The starting design was a nanobody lying against a largely helical face of a 4'-phosphopantetheinyl transferase family protein from Rhizobiaceae. All structures and outcomes described here were computed, and none was tested in the laboratory.

Target sequence: MGCILTQKADCGLDVEQIGRVDYRHLVPTVLAPEERSALLGLAEADRPDRFCEIWTLKEAYLKGRGLGISYPIRNISFSGFDGNRRCRVVGDERDDGSTWHFWSRPFAGAYSAAAAVRTQRDDVKFSATFIKDLP

Starting nanobody: DVQLVESGGGLVQAGGSLGLSCAASGTIYNTYAMGWYRQAPGKQREMVATSYVNGTTNYADSAKGRFTISRDNAKNTVYLQMNSLKPEDTAVYYCNYLRRSSSSPLTLYWGQGTQVTVSS

Predicted structure:
């Protein structure tokens, strides 16, 4: 379970267990073409982790935008995994992804966590606190 | 929870046509996509066509222009019309159903498959 806190900025968070679903059968349905190409360029051992990272980023973005499950997730394309994660959104007149800031990292050895915040600020800093035993 | 039943497979000569159907039953909710995959002997299962809940579609390059996916949401049924069939289309064709929810991001269901054989 995860929680994200902001003051009046649209935000989203997602956490997913790496390898819970076999990514190979989801790639054509879920990933943008650019994401698929980048994933296939990785060593095979790294692909489950990267797929899970991309997926949690997409979910965090969608939650931050308040979009339903029918939104065309292949139209969201994440990149910048060597630095600042960013997305491009194709075919959506209300948002192209450019005002969003992203964070993602491995979590607890077996999970991937991602967050998204909409803001015009360039100095966004993400801070994460792990809470092991919630009441 | 979700059962998928494919039908319409069989033997056809090259250049011929087949129509496949797949009916989904059980607990149907939060449908994101239904689609068709295929697997030839000794090869990995590959996507052929996907119909998304928003009405859009995605086709493998090998299927474009020859295959048409369609959906009847009232019957929870997806169809694949295959025209201009080639021997390399020979495979077991599987229906799939992808559920998406906020608490379990992706759940994928498969049918048992239907054999399509295209003779030269």
């Amino acid at each position: 379970m995860g929680c994200i806190l902001t003051q009046k900025a649209d935000c989203g968070l997602d956490v997913e267990q790496i390898g819970r679903v076999d990514y190979r059968h989801l790639v054509p349905t879920v990933l943008a073409p650019e994401e698929r190409s980048a994933l296939l360029g990785l060593a095979e051992a790294d692909r489950p982790d990267r797929f899970c990272e991309i997926w949690t980023l997409k979910e965090a973005y969608l939650k931050g935008r308040g979009l339903g499950i029918s939104y065309p997730i292949r139209n969201i394309s994440f990149s910048g995994f060597d630095g600042n994660r960013r997305c491009r959104v194709v075919g959506d007149e209300r948002d192209d992804g450019s005002t969003w800031h992203f964070w993602s990292r491995p979590f607890a050895g077996a999970y991937s966590a991602a967050a998204a915040v909409r803001t015009q600020r360039d100095d966004v800093k993400f801070s994460a606190t792990f809470i092991k035993d919630l009441p | 929870d979700v059962q998928l039943v494919e039908s319409g497979g069989g033997l056809v000569q090259a250049g011929g046509s087949l129509g496949l159907s797949c009916a989904a039953s059980g607990t149907i909710y939060n449908t994101y996509a239904m689609g068709w995959y295929r697997q030839a002997p000794g090869k990995q299962r590959e996507m052929v066509a996907t119909s998304y809940v928003n009405g859009t579609t995605n086709y493998a390059d090998s299927a474009k222009g020859r295959f048409t996916i369609s959906r009847d949401n009232a019957k929870n049924t997806v169809y694949l019309q295959m025209n201009s069939l080639k021997p390399e289309d020979t495979a077991v064709y599987y229906c799939n159903y992808l559920r998406r929810s906020s608490s379990s991001p992706l759940t994928l269901y498969w049918g048992q498959g239907t054999q399509v054989t295209v003779s030269s």

Residues are numbered sequentially along each chain, without an antibody numbering scheme. The nanobody's framework residues Y37, M47 and W110 lay along the target's H25, P28 and T29, while Y52 and N58 of CDR2 hydrogen-bonded to that stretch of backbone. In CDR3, L98 and L106 met a hydrophobic patch around the target's L26, and R100 formed a salt bridge with the target's E59. CDR1 rested on the target's I69 and I73. Each step altered the template, meaning the best design so far, and was compared with it.

The first step was Y32F+N54G. In CDR1, Y32 had packed against the target's I73 and hydrogen-bonded to its backbone, while N54 in CDR2 had only grazed the target's S70 and P72. The pair was predicted to be neutral, so the template stayed. F32 gave up the hydrogen bond but lay against both isoleucines, I69 and I73, suggesting that the hydroxyl was dispensable.

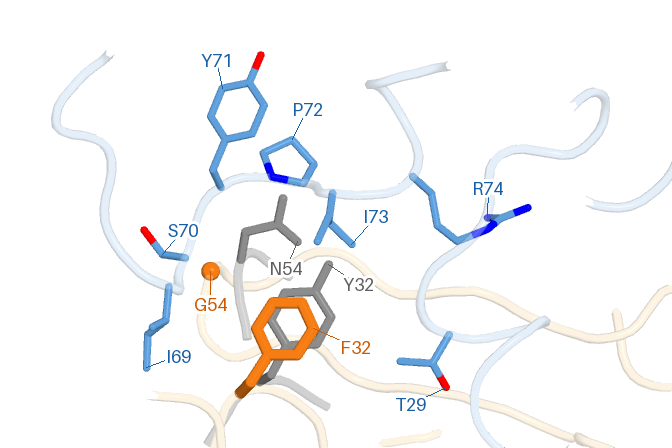
Y32F+N54G near the target's I69, S70, P72 and I73, with old side chains in gray, new ones in orange and target residues in blue. Each close-up shows one of several predicted models, with close polar atoms joined by dashes; the discussion ignores those that don't recur across predictions.

Y32F+L98F repeated the CDR1 substitution and enlarged a CDR3 leucine that had rested on the target's L26 and T29. Predicted binding was stronger, and both substitutions entered the template. F98 reached further, to the target's V30 and W55, while F32 touched its T29, I69 and I73. Fuller burial of this hydrophobic surface may explain the gain, although L98F was never tried alone.

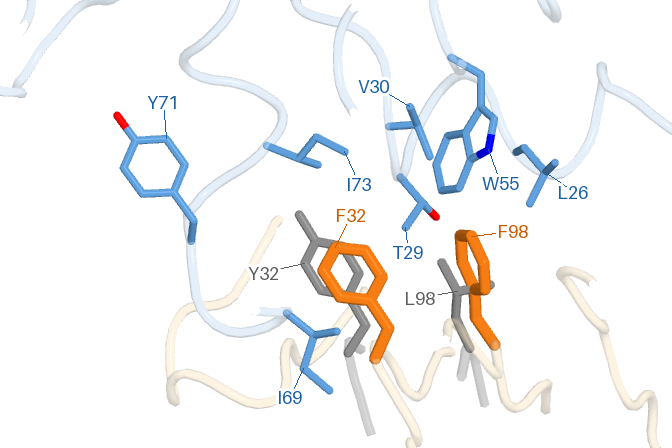
Y32F+L98F with the target's L26, T29, V30, W55, I69 and I73.

Next came F98I+P105G, replacing that new phenylalanine and a CDR3 proline that had leaned on the target's R20. This was predicted to be beneficial and was carried forward. I98 kept only the target's L26 and T29, and G105 made little contact, but the backbone of the nanobody's S104 gained a hydrogen bond to R20. Glycine may have let the loop settle differently, though the two effects could not be separated.

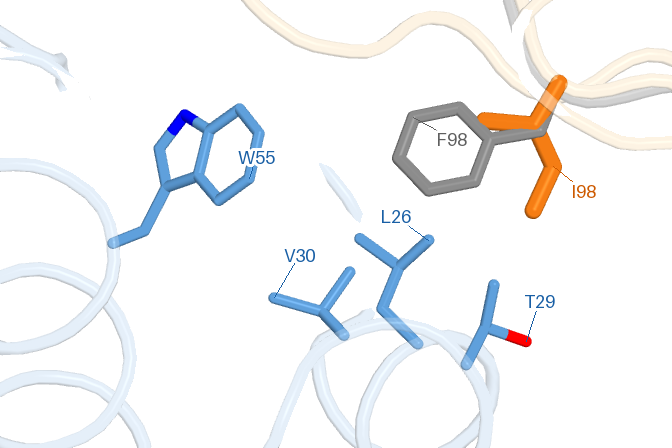
F98I beside the target's L26, T29, V30 and W55.

S102I+L108W added bulk at two CDR3 positions. S102 had skimmed the target's D14 and K63, and L108 had nestled against its V21 and L26. Predicted binding was much weaker, and the pair was dropped. No reliable bound arrangement emerged, so any explanation is tentative: tryptophan may have been too large, or isoleucine ill suited to charged neighbors.

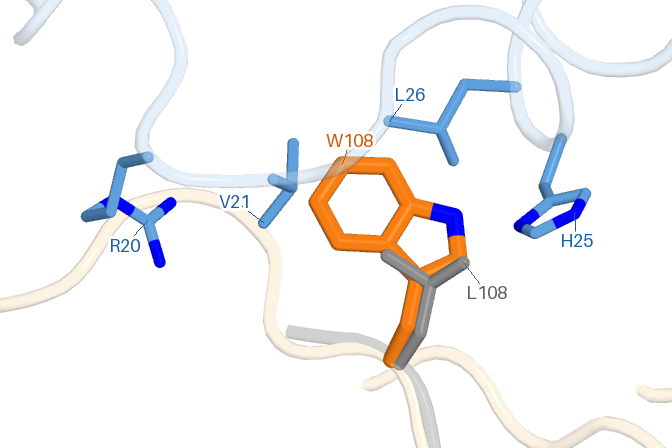
L108W, laid onto the template's pose, near the target's R20, V21, H25 and L26.

N58P+S102K changed the same serine along with the CDR2 asparagine that hydrogen-bonded to the backbone of the target's P28. The combination was expected to hurt badly and was not kept. The model could not place this nanobody with confidence. Proline cannot donate a hydrogen bond, and lysine could be repelled by the target's K63, so either might have been responsible.

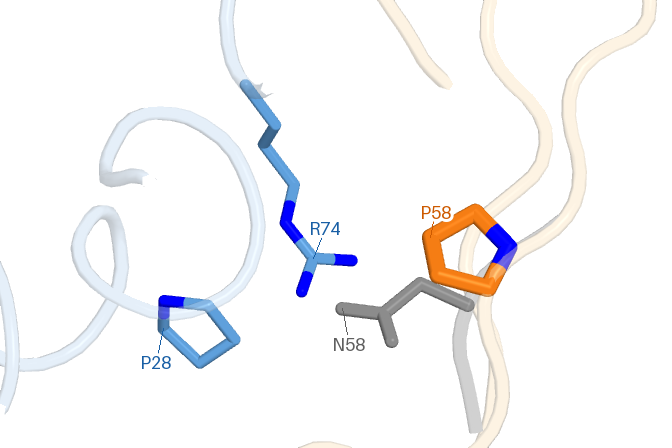
N58P near the target's P28 and R74.

N30R+L108K introduced positive charges in place of a CDR1 asparagine at the edge of the target's I69 and the leucine covering its V21 and L26. It was predicted to be strongly deleterious, leaving the template unchanged. Again the pose was uncertain. Putting a charge on a hydrophobic patch is a plausible cause, but the arginine could also have contributed.

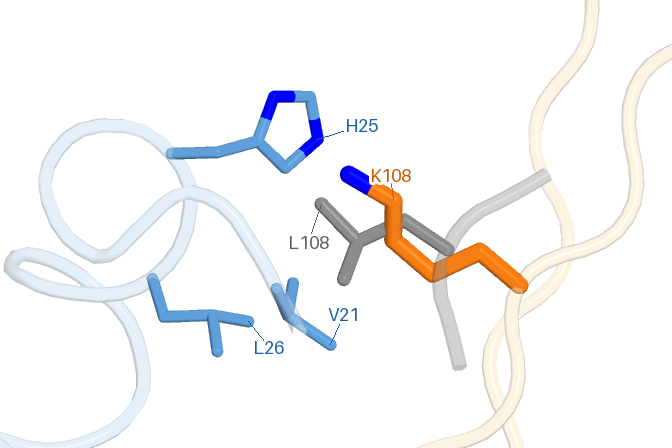
L108K near the target's V21, H25 and L26.

N54G was then tried alone. In this template, the nanobody's N54 lay against the target's S70 and hydrogen-bonded to its backbone. Predicted binding was essentially unchanged, and the substitution was not adopted. Glycine retained only a faint contact with S70, so the hydrogen bond apparently contributed little overall.

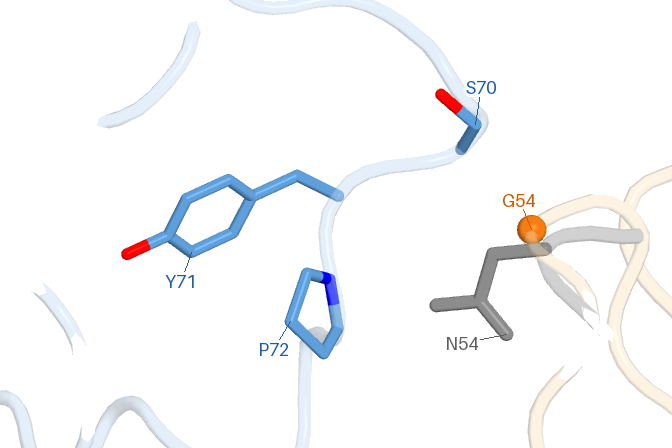
N54G beside the target's S70, Y71 and P72.

N30G+Y52S shortened the asparagine near the target's I69 and the CDR2 tyrosine that covered the target's T29 and bonded to its backbone. This was expected to hurt considerably and was set aside. S52 scarcely reached T29, and the nanobody's I98 lost touch with it too, although T50 now made contact. Since position 30 was peripheral before and after, loss of the tyrosine seemed the likelier cause.

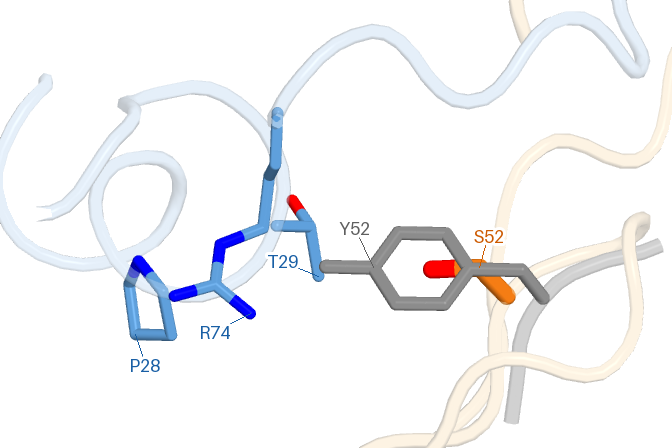
Y52S with the target's P28, T29 and R74.

T31M+N54G combined removal of the asparagine on the target's S70 with replacement of a CDR1 threonine that brushed the target's I69. The pair was expected to help and became part of the template. M31 still only brushed I69, while the nanobody's N58 gained a hydrogen bond to the target's R74. Because N54G alone had been neutral on the same template, the gain pointed to methionine, by itself or together with glycine. Its own contacts did not explain why.

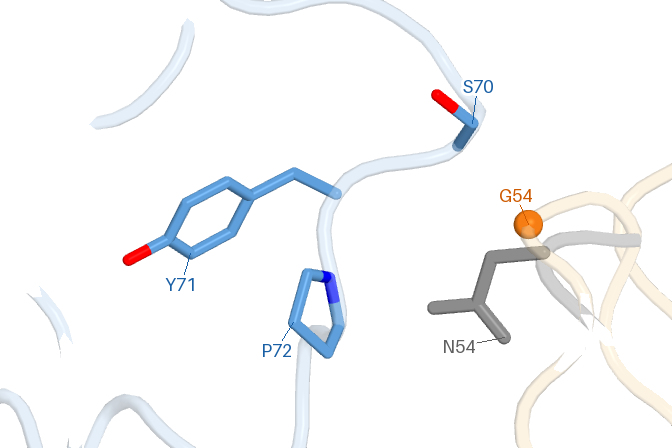
N54G, one of the paired substitutions, near the target's S70, Y71 and P72.

Y52W+R100E altered the tyrosine on the target's T29 and the CDR3 arginine, which had paired with the target's E59, lain against W55 and I69, and bonded to the I69 backbone. Predicted binding was far weaker, and neither substitution was retained. There was no dependable pose to inspect. Glutamate would have faced a like charge at E59, and tryptophan may also have fitted poorly.

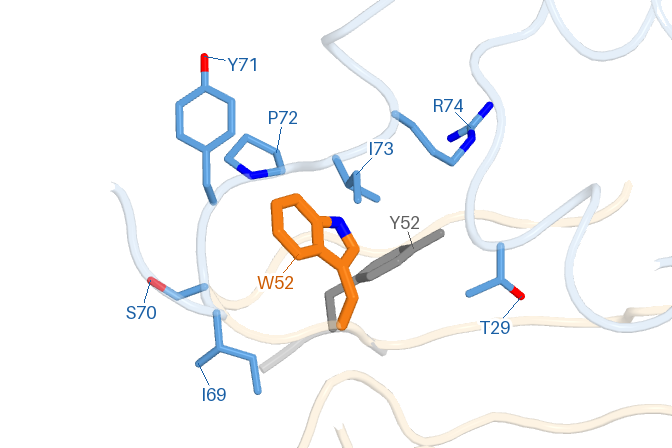
Y52W, superimposed on the template's pose, near the target's T29, S70 and R74.

R100Y exchanged the same arginine, with its salt bridge to the target's E59, for an uncharged aromatic residue. It was predicted to be beneficial and joined the template. Y100 packed against the target's W55, E59 and I69 and hydrogen-bonded to E59, even as the nanobody's F32 and I98 loosened their contacts. Tyrosine probably suited this mixed site by offering a ring to the hydrophobic residues and a hydroxyl to the carboxylate.

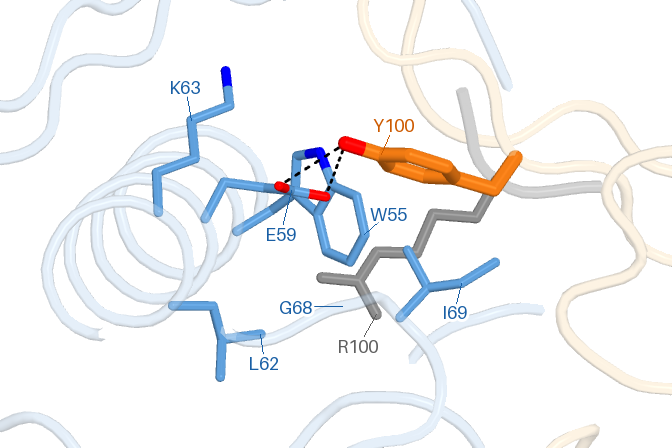
R100Y among the target's W55, E59, K63 and I69.

N58E+T107E placed acids near two target arginines. The nanobody's N58 had bonded to the target's R74 and P28 backbone, and T107 in CDR3 to the target's R20. Predicted binding was much weaker, so the template stood. No convincing complex was obtained. Nearby opposite charges were evidently not enough, perhaps because the longer side chains disrupted existing hydrogen bonds, and glutamate could not donate one to P28.

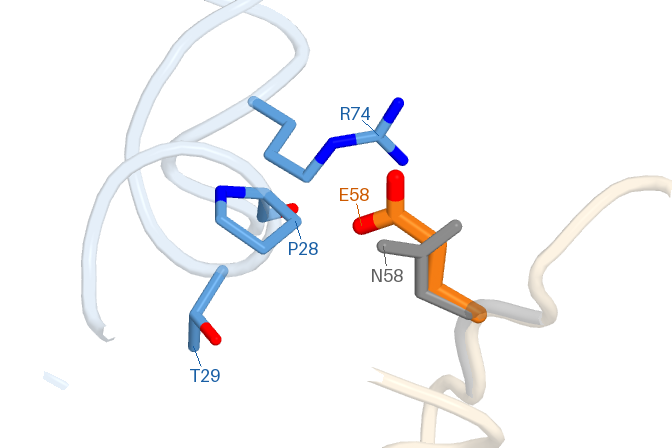
N58E, laid onto the template's pose, near the target's P28, T29 and R74.

G105M+T107L put hydrophobic side chains at the glycine loosely adjoining the target's E16, R20 and W55, and at the threonine bonded to R20. The pair was predicted to be highly deleterious and was discarded. M105 rested on the target's R20 and V21, but L107 found no steady partner, and the backbones of the nanobody's S104 and L106 lost their hydrogen bonds to R20. The new packing apparently could not replace that polar network.

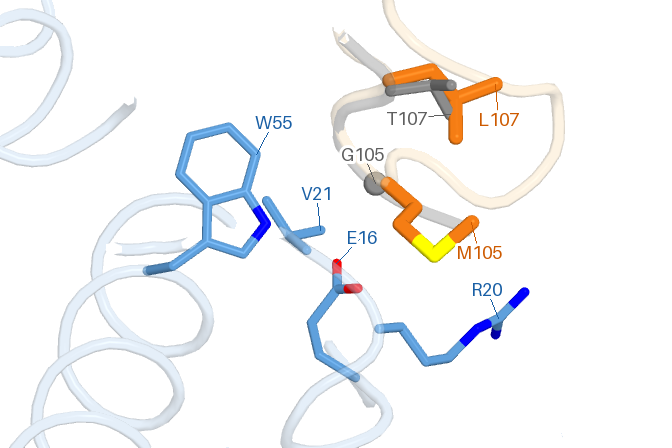
G105M+T107L near the target's E16, R20, V21 and W55.

Y100E replaced the tyrosine that spanned the target's W55, E59 and I69. It was expected to hurt severely and was not taken forward. No trustworthy pose remained. Arginine and tyrosine could both cover hydrophobic surface and donate a hydrogen bond to E59, whereas glutamate would offer less cover and repel it. This substitution alone could therefore have accounted for the earlier result with Y52W+R100E.

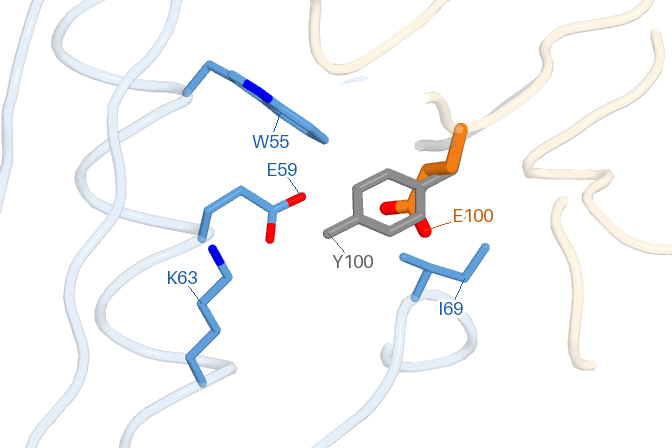
Y100E, overlaid on the template's pose, with the target's W55, E59, K63 and I69.

F32I changed a CDR1 ring that by now only lightly touched the target's T29, V30, I69 and I73. Predicted binding was weaker, and phenylalanine stayed. I32 also made only light contacts. Elsewhere some were gained, but the nanobody's Y37 lost its hydrogen bond to the target's T29 and V53 came away from the target's I69. The ring may have helped position the surrounding residues.

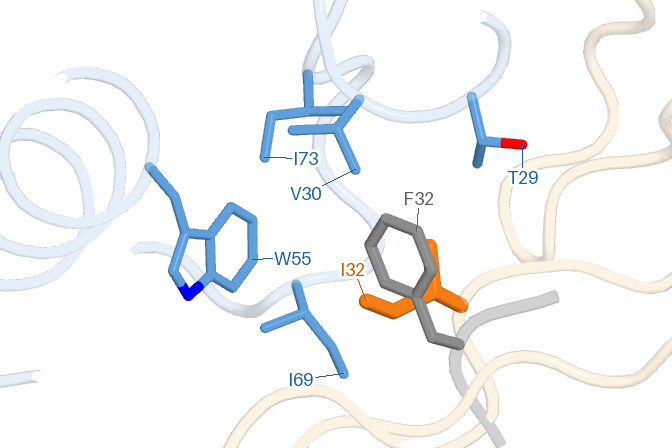
F32I near the target's T29, V30, W55, I69 and I73.

F32V put a still smaller side chain in place of that lightly contacting ring. This was predicted to be strongly deleterious and was also rejected. The model no longer settled on a clear pose. With tyrosine and phenylalanine both tolerated, the series suggested a need for aromatic bulk, or a poor fit for beta-branched side chains.

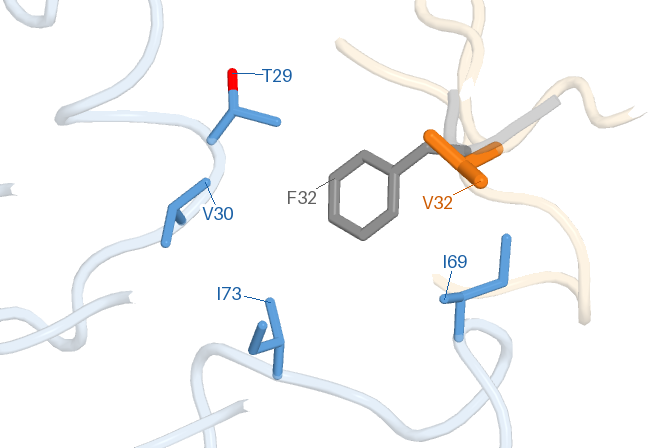
F32V, placed in the template's pose, near the target's T29, V30, I69 and I73.

S102G+L108F removed the serine side chain near the target's D14 and K63 and enlarged the leucine on its V21 and L26. Predicted binding was far weaker, and the template was retained. F108 lay against the target's H25 and L26 rather than V21, the nanobody's I98 lost contact with L26, and G102 only grazed the target's E16. The ring may have disturbed packing around L26, though a more flexible loop could also have been costly.

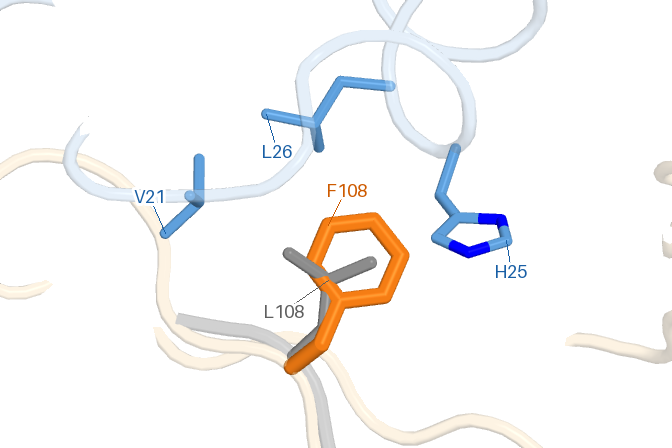
L108F with the target's V21, H25 and L26.

The best design overall was the template established by R100Y. It carried T31M+Y32F+N54G+L98I+R100Y+P105G relative to the start, with a confidently modelled interface and much stronger predicted binding.

Final nanobody: DVQLVESGGGLVQAGGSLGLSCAASGTIYNMFAMGWYRQAPGKQREMVATSYVGGTTNYADSAKGRFTISRDNAKNTVYLQMNSLKPEDTAVYYCNYIRYSSSSGLTLYWGQGTQVTVSS

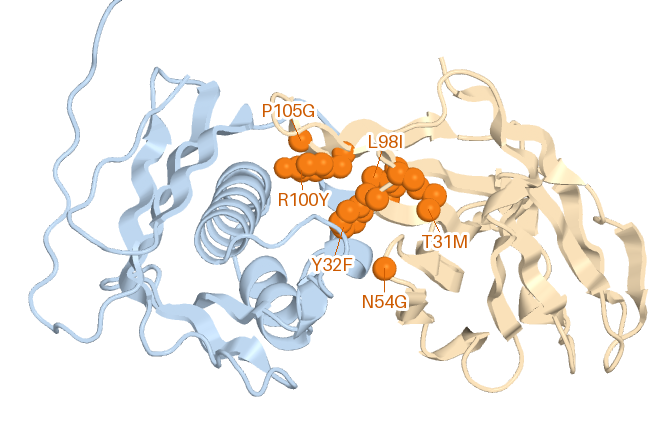
The whole final complex, with the target in pale blue, the nanobody in pale orange and side chains that differ from the start as orange spheres.

For this target, the predictions favored aliphatic side chains at the nanobody's positions 98, 106 and 108, covering the target's V21, L26 and W55. At position 100 they preferred tyrosine, which both packed against W55 and I69 and bonded to E59. They also favored an aromatic residue at 32, despite its sparse contacts. The target's H25, P28, T29 and R74 were held by the nanobody's Y37, R45, M47, Y52, N58 and W110, and the target's R20 by hydrogen bonds from T107 and the backbone on either side of G105. Methionine at 31 accompanied a gain, while position 54 needed no side chain.

The clearest things to avoid, by these predictions, were an acid at 100 and isoleucine or valine at 32. Replacing Y52, N58, S102, T107 or L108 also went with large predicted losses, but always in paired substitutions, so those positions are worth preserving without any one being shown to be essential.